# Shaping a nanobody against a bacterial methyltransferase

The starting design is a 121-residue nanobody that meets a partly helical face of a bacterial methyltransferase with all three CDR loops. Structures and effects on binding are all computed, judged from modelled interfaces rather than measured.

Target: MGSDSLYQAIWAVVATVPPGWVTTYGEVARRLERCGSRQVGYALSALEAGSDIPWHRVVNRLGEISPRSQGDDHHQRERLEEEGVLFDGRGRIDLERYRWELGWESGRGERR

Starting nanobody: EVQLVESGGGLVQPGGSLRLSCAASGSLEFVIKWAWYRQAPGKGRELVAGIDILGFLNYADSVKGRFTISRDNAKNTLYLQMNSLRPEDTAVYYCAFSQINAKSQRIYIYWGQGTLVTVSS

In silico complex, binder last:
């Protein structure tokens, strides 16, 4: 991936997502207007395990978690469940219920 | 790396107005959020108003319609215009700024010293 400034911008946007909420790779990319969802994925994969950036709150457009997050040292599903996010029987998150509207801090995204 | 200095607090009658300023020095790139918090005696610190990296504004319900947050990027200053002040707005108001250190991937929160606002008859 390109510039460190793009990665930092992606990380800063992801950092706005509060506990108990998720966003998608595509939504992050759309809000920055200077990258695609693939570049968001690259930036998040560059994070170290001890990072403060809440990469676990980013899922795909179907509400699915990343395959790499299922290893012993990542635990994306467990972190989301601890924050109150529910998964259905197919391992998907109901985005109508849990998707955070980037740019809000009011919680549940009621305005959209 | 970032220093915040608040000003503009004071004693004011109910119904009055004050404008708080928070001057920042240092790098403001990759700001996650720049915000005002307040803390009344014996209570926890609460968010009053903030601006995020995408430019969206957020207000506590208790201040909507009365307070307006704004920033002046040329002066690296955050403002809080407080109108129709009430006794329950009495608190120390703190400016807070959070950003990401790209090398460590840590999120750092910087706080000002606080400025006292007293709303009293």
């Amino acid at each position: 991936m390109g510039s460190d400034s793009l990665y930092q911008a992606i990380w800063a946007v992801v950092a706005t997502v509060p506990p108990g909420w998720v966003t998608t790779y595509g939504e992050v990319a759309r809000r920055l207007e200077r990258c695609g969802s693939r570049q968001v994925g690259y930036a998040l994969s560059a994070l170290e395990a001890g990072s403060d950036i809440p990469w676990h709150r980013v899922v795909n457009r179907l509400g699915e978690i990343s395959p790499r997050s299922q290893g012993d040292d990542h635990h994306q599903r467990e972190r989301l469940e601890e924050e109150g996010v529910l998964f259905d029987g197919r391992g998907r998150i109901d985005l109508e219920r849990y998707r955070w509207e980037l740019g809000w801090e009011s919680g549940r995204g009621e305005r959209r | 790396e970032v220093q915040l200095v608040e000003s503009g607090g004071g004693l004011v009658q109910p119904g009055g107005s004050l404008r708080l300023s928070c001057a920042a020095s240092g790098s403001l790139e990759f700001v996650i959020k720049w915000a005002w918090y307040r803390q009344a005696p014996g209570k926890g610190r609460e968010l009053v108003a903030g601006i995020d990296i995408l430019g969206f504004l957020n207000y506590a319900d208790s201040v909507k319609g009365r307070f307006t947050i704004s920033r002046d990027n040329a002066k690296n200053t955050l403002y809080l215009q407080m109108n129709s002040l009430r006794p329950e707005d009495t608190a120390v108001y703190y400016c807070a700024f959070s950003q990401i250190n790209a090398k460590s991937q840590r999120i750092y929160i910087y706080w000002g010293q606080g400025t006292l606002v007293t709303v009293s008859s």

Numbering is sequential along each chain, not by an antibody scheme. In CDR1, Phe30 and Ile32 lie along the target helix spanning Gln8 to Ala15, and Lys33 pairs with target Glu105. In CDR2, Ile53 and Leu54 meet around target Val13, with Phe56 nearby. In CDR3, Ile100 rests against target Trp11, while Gln105, Arg106 and Ile107 engage the target loop around Asp52. Each mutant is built on, and compared with, the best design so far, called the working design.

## 1. I100W and I107V

Problem: Are I100W and I107V predicted to impair binding?

Solution: Yes, binding is impaired. Binder Ile100 sits against target Trp11, Ala12 and Ile53, and binder Ile107 against target Asp52 and Ile53. The mutant has no reliable placement. Tryptophan may crowd this patch or valine underfill it, but the two cannot be separated.

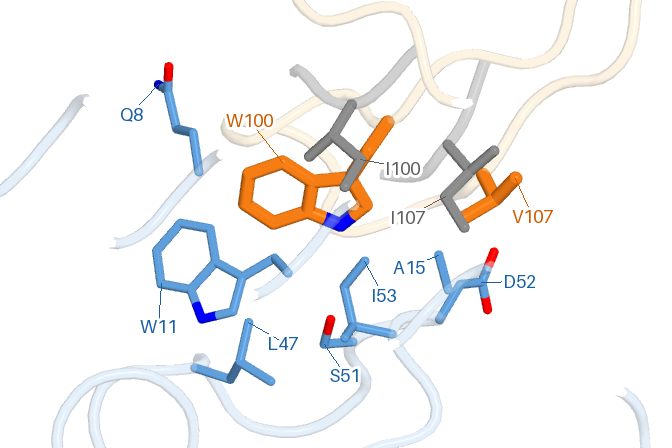
I100W and I107V near target Trp11, Asp52 and Ile53, with old side chains gray, new ones orange and target residues blue. These views use one predicted model apiece and draw its polar contacts as dashes; the text follows the consensus of the predictions, so the two can differ.

## 2. I32F and I107G

Problem: Would I32F with I107G be a predicted gain or loss?

Solution: A large loss. Binder Ile32 covers target Ala12 and Ala15, where a ring may fit poorly, and glycine strips away the side chain at 107. Either could explain why no dependable pose emerges.

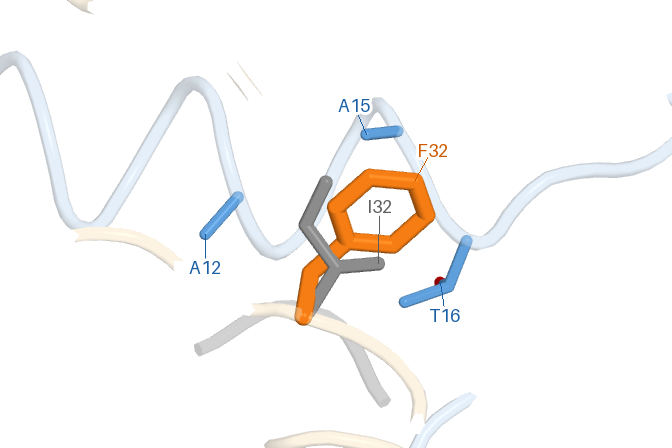
I32F beside target Ala12, Ala15 and Thr16.

## 3. I107L

Problem: What does I107L do to the modelled strength of the complex?

Solution: It weakens it greatly. Binder Ile107 touches target Asp52 and Ile53 and hydrogen-bonds to Asp52 through its backbone. Leucine merely moves a branch, yet the pose becomes uncertain, suggesting that shape matters in this setting.

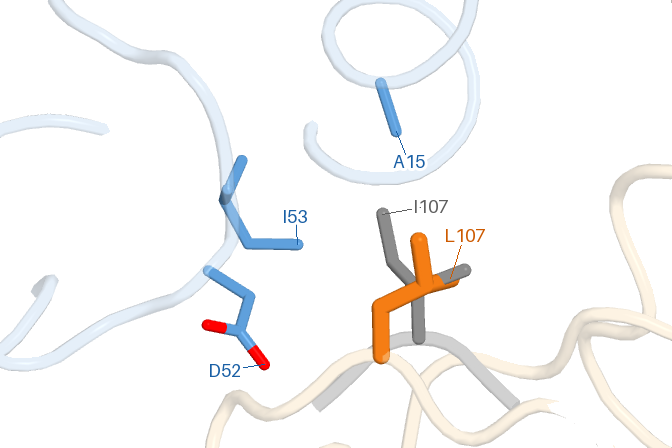
I107L beside target Ala15, Asp52 and Ile53.

## 4. I100K

Problem: Is I100K expected to impair binding?

Solution: Yes, severely, and no convincing complex forms. Binder Ile100 faces nonpolar target Trp11, Ala12 and Ile53, which probably offer a lysine's charge no compensation for leaving water.

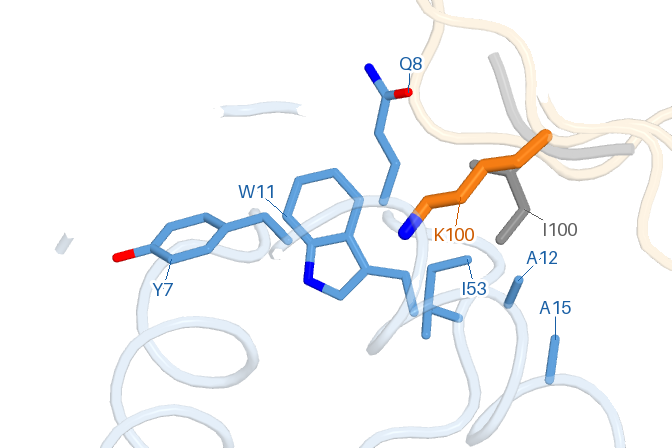
I100K, laid onto the earlier design's pose, near target Trp11, Ala12 and Ile53.

## 5. F30Y and I107K

Problem: Would F30Y with I107K be a computed gain or loss?

Solution: A large loss, with no trustworthy pose. Tyrosine adds a hydroxyl to the ring lying on target Gln8 and Ala9, while lysine brings charge toward target Ile53. Neither can be blamed alone.

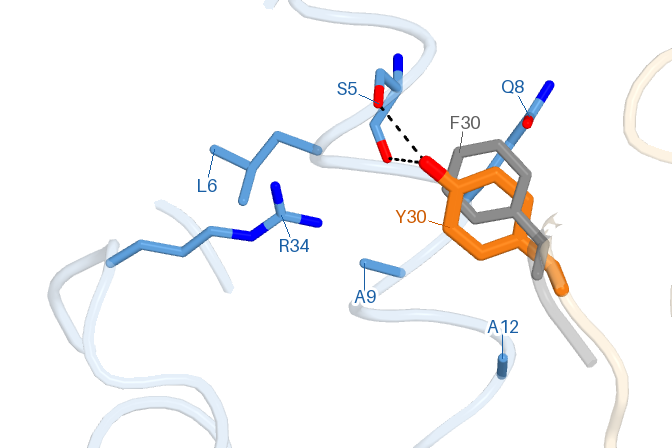
F30Y near target Gln8, Ala9 and Ala12.

## 6. F56N

Problem: What does F56N do to the predicted strength of the complex?

Solution: Nothing notable. Asparagine touches target Gly103 just as binder Phe56 does, so the ring seems dispensable. The starting nanobody remains the working design.

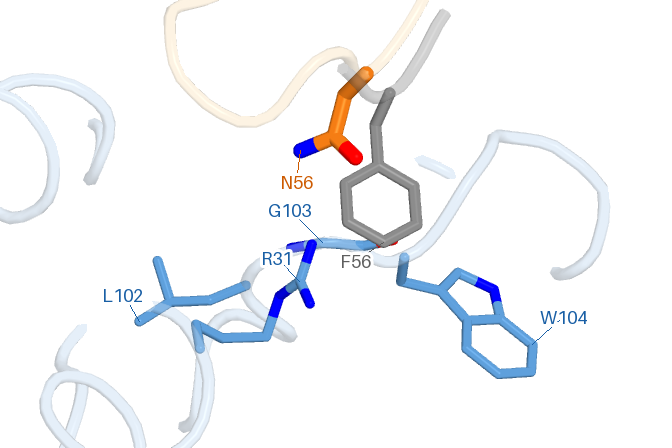
F56N near target Leu102, Gly103 and Trp104.

## 7. I100L and I107L

Problem: Are I100L and I107L predicted to impair binding?

Solution: No, they improve it, and both enter the working design. Binder Leu100 retains target Trp11, Ala12 and Ile53. Binder Leu107 keeps its contact and backbone bond with target Asp52 but leaves Ile53. Elsewhere, binder Ile32 gains target Thr16 and binder Phe30 loses target Ala9.

Since I107L alone fares badly, its effect depends on position 100. The leucines may fit as a pair, though I100L is untested alone.

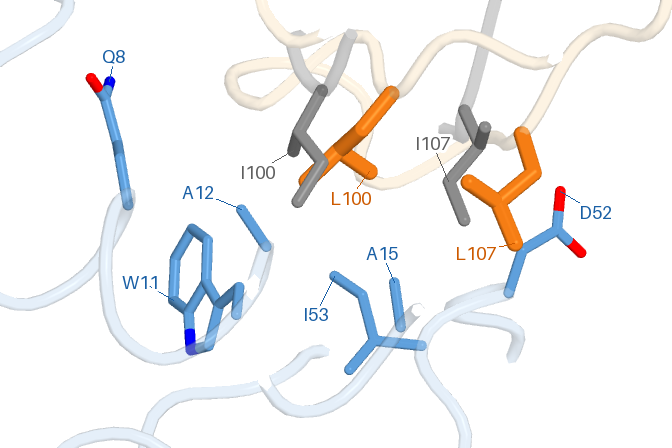
I100L and I107L near target Trp11, Ala12, Asp52 and Ile53.

## 8. L100Y and A102V

Problem: Would L100Y with A102V be a predicted gain or loss?

Solution: A large loss. Binder Tyr100 keeps target Trp11 and Ile53 but loses Ala12, while Val102 still touches target Gln8. The nanobody shifts, bringing its Ile53 onto target Ala12 and its Gln105 off target Trp11. Added bulk at either position may displace CDR3.

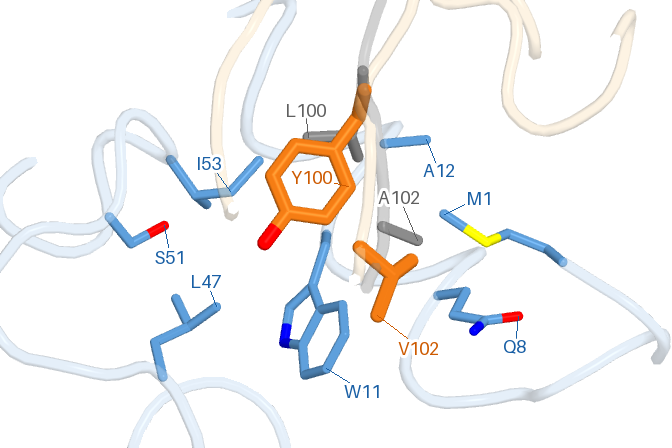
L100Y and A102V near target Gln8, Trp11 and Ile53.

## 9. L54E

Problem: What does L54E do to the computed strength of the complex?

Solution: It weakens it sharply, leaving the placement unresolved. Binder Leu54 nestles among target Val13, Arg31 and Leu102, with a backbone hydrogen bond to Arg31. Although glutamate could pair with arginine, nonpolar packing appears to matter more.

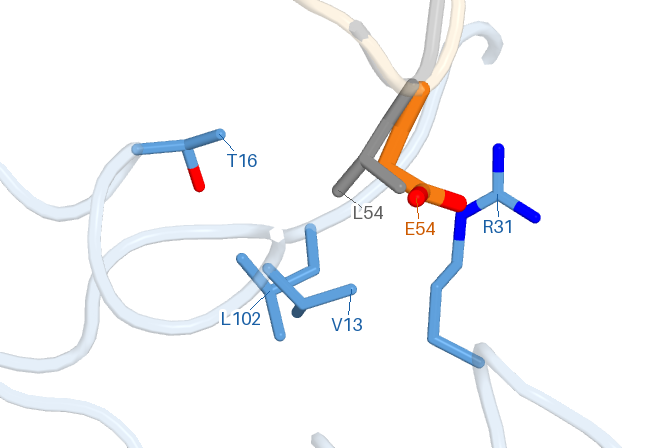
L54E, laid onto the earlier design's pose, near target Val13, Arg31 and Leu102.

## 10. E29R and L54I

Problem: Are E29R and L54I expected to impair binding?

Solution: Yes, severely. Binder position 29 makes no lasting contact with either charge. Ile54 keeps leucine's partners and adds target Gly103, but the pose moves and binder Ile32 loses target Thr16. These contacts do not explain so large a drop.

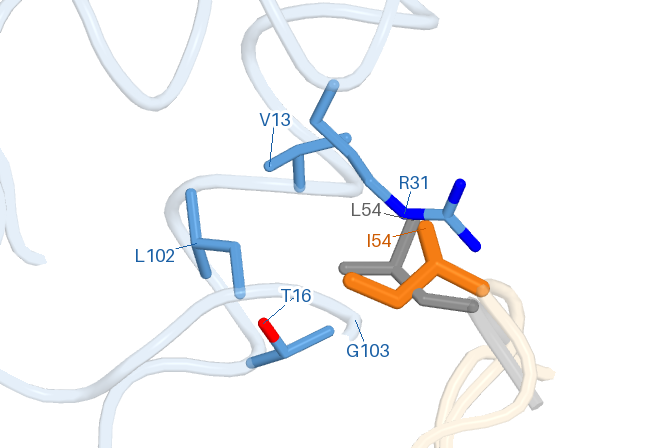
L54I near target Val13, Arg31, Leu102 and Gly103.

## 11. L100Y and L107Y

Problem: Would L100Y with L107Y be a modelled gain or loss?

Solution: A large loss, without a credible pose. The binder's leucines sit against target Trp11 and Asp52 respectively, and two rings may be too bulky there. Every mutant so far with an aromatic at 100 loses, though each carries a second replacement.

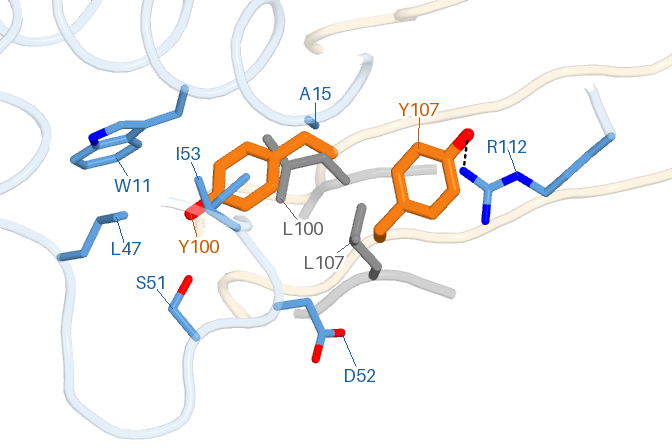
L100Y and L107Y near target Trp11, Asp52 and Ile53.

## 12. L54D

Problem: What does L54D do to the predicted strength of the complex?

Solution: It weakens it greatly, and docking becomes unreliable. Like glutamate, aspartate puts charge where leucine meets target Val13 and Leu102, reinforcing the inference that this pocket prefers hydrocarbon.

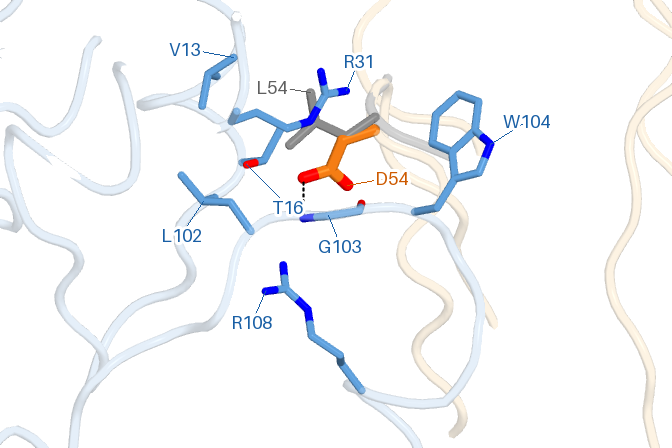
L54D near target Val13, Arg31 and Leu102.

## 13. G55P

Problem: Is G55P predicted to impair binding?

Solution: Yes, binding is impaired. Neither residue touches the target consistently, so contacts offer no explanation. Proline's restricted backbone may strain CDR2 beside Leu54.

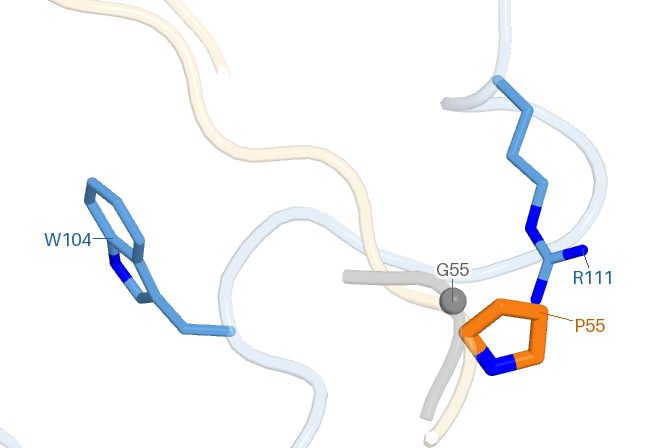
G55P with target Trp104 and Arg111.

## 14. G55S and F56Y

Problem: Would G55S with F56Y be a computed gain or loss?

Solution: Neither, and the working design stands. Binder Ser55 makes no regular contact, while Tyr56 keeps target Gly103 but loses Trp100, which Phe56 now reaches. Binder Ile53 gains target Ala12 as Ile32 leaves target Thr16. This edge seems to tolerate uncharged polar groups.

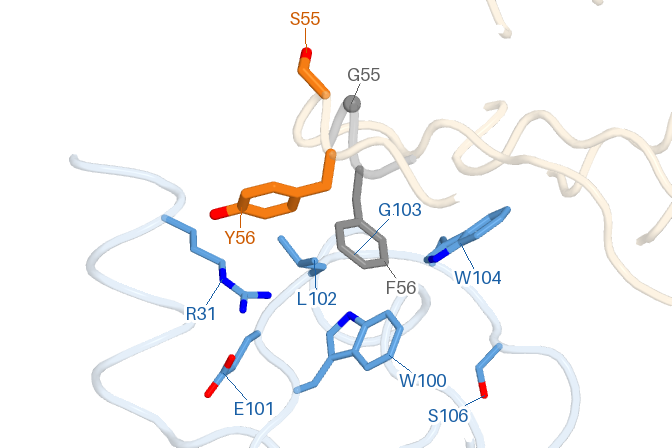
G55S and F56Y near target Trp100, Leu102 and Gly103.

## 15. L107K

Problem: What does L107K do to the modelled strength of the complex?

Solution: It weakens it greatly, and no firm pose remains. Binder Leu107 lies against target Asp52 and bonds to it through the backbone. Lysine might seem a natural partner, but the site apparently favors nonpolar packing over another charge.

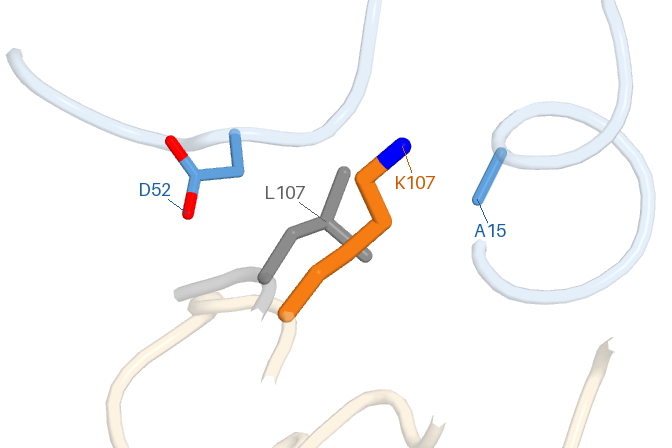
L107K beside target Ala15 and Asp52.

## 16. F56R and R106M

Problem: Are F56R and R106M expected to impair binding?

Solution: Yes, severely, leaving the pose in doubt. Arginine replaces the ring against target Trp100 and Gly103, and methionine removes a positive charge that here only grazes target Asp52. Either charge change could be responsible.

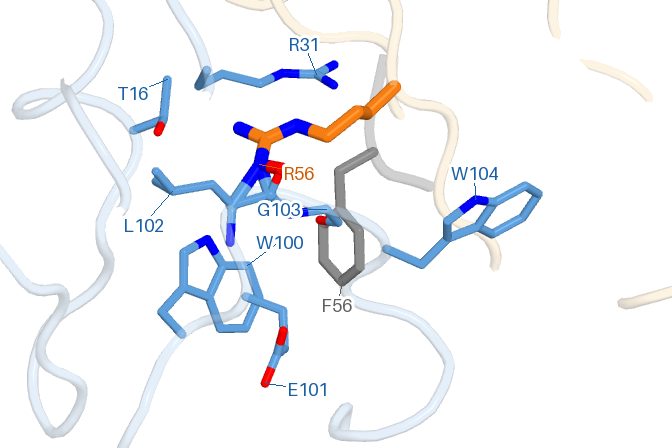
F56R near target Arg31, Trp100 and Gly103.

## 17. A102P

Problem: Would A102P be a predicted gain or loss?

Solution: A gain, and it joins the working design. Proline keeps alanine's contact with target Gln8. Binder Lys33 and Ile53 reach target Thr16 as Ile32 leaves it, binder Ile53 also gains target Ala12, and binder Phe56 loses target Gly103. Proline may stiffen CDR3 in a suitable shape.

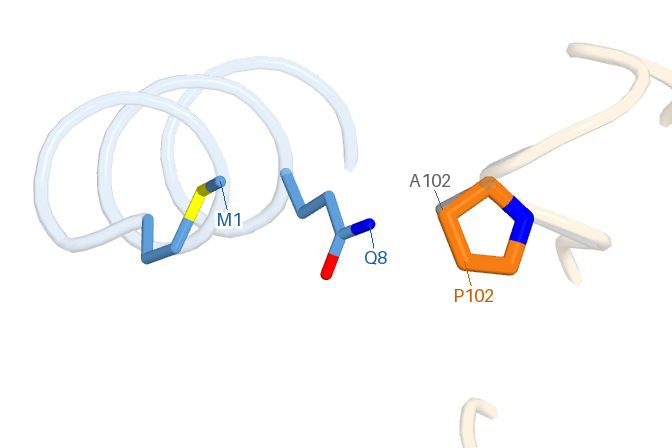
A102P beside target Met1 and Gln8.

## 18. I32V and R106S

Problem: What do I32V and R106S do to the computed strength of the complex?

Solution: They weaken it greatly, with no reliable placement. Valine trims the side chain covering target Ala12 and Ala15, and serine cannot keep binder Arg106's present salt bridge to target Asp52. Both could contribute.

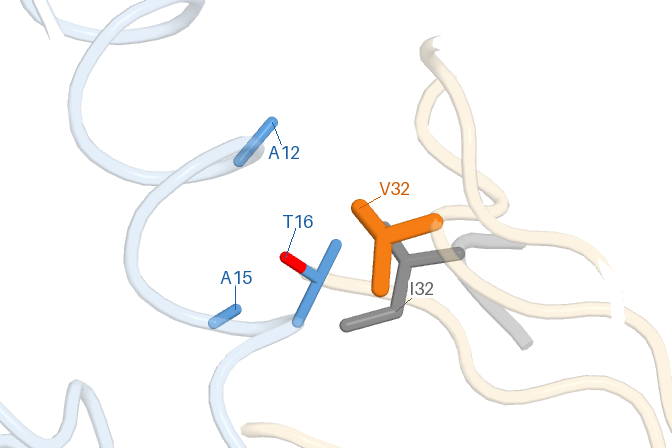
I32V beside target Ala12, Ala15 and Thr16.

## 19. F30I

Problem: Is F30I predicted to impair binding?

Solution: No, it improves binding and is kept. Binder Phe30 rests on target Gln8, whereas isoleucine only brushes Gln8 and Ala12. Binder Ile32 and Leu54 gain target Thr16, while binder Ile53 leaves target Ala12 and Thr16. Removing the ring may let neighboring residues settle better.

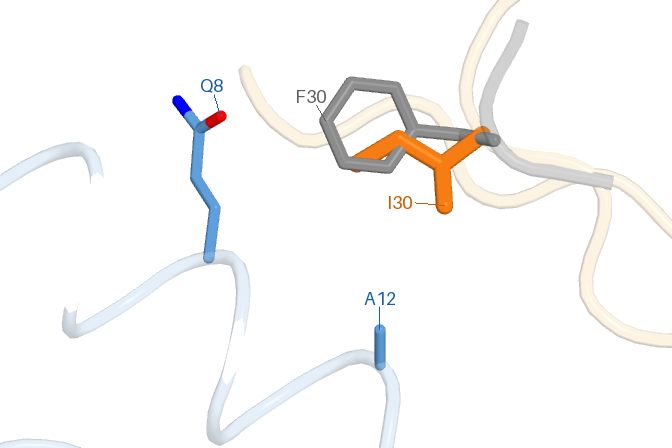
F30I beside target Gln8 and Ala12.

## What this target wants

The best design carries F30I, I100L, A102P and I107L. Its predicted binding is far better than the start's, with moderate confidence in the interface.

Final nanobody: EVQLVESGGGLVQPGGSLRLSCAASGSLEIVIKWAWYRQAPGKGRELVAGIDILGFLNYADSVKGRFTISRDNAKNTLYLQMNSLRPEDTAVYYCAFSQLNPKSQRLYIYWGQGTLVTVSS

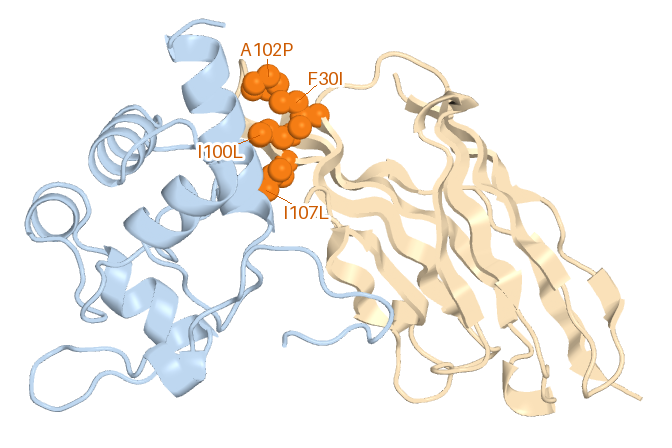
The final complex, with the target pale blue, the binder pale orange and side chains that differ from the start as orange spheres.

The predictions favor aliphatic side chains along the target helix: binder Ile32 over Ala12, Ala15 and Thr16, Leu54 between Val13 and Leu102, and Leu100 against Trp11 and target Ile53. Leucine at 107 is favored when 100 is also leucine. Near target Gln8, they prefer proline at 102 and isoleucine over phenylalanine at 30.

The modelled polar anchor is target Asp52, held by the binder's Arg106 side chain and the backbones of Gln105 and Leu107. Gln105, never varied, also hydrogen-bonds to target Glu48 and Ser51. Binder position 56 appears tolerant of uncharged replacements.

The predictions disfavor acids at 54, lysine at 100 or 107, and proline at 55. Aromatics at 32, 100 or 107 and removal of Arg106 also look unfavorable, though each is seen only alongside another replacement.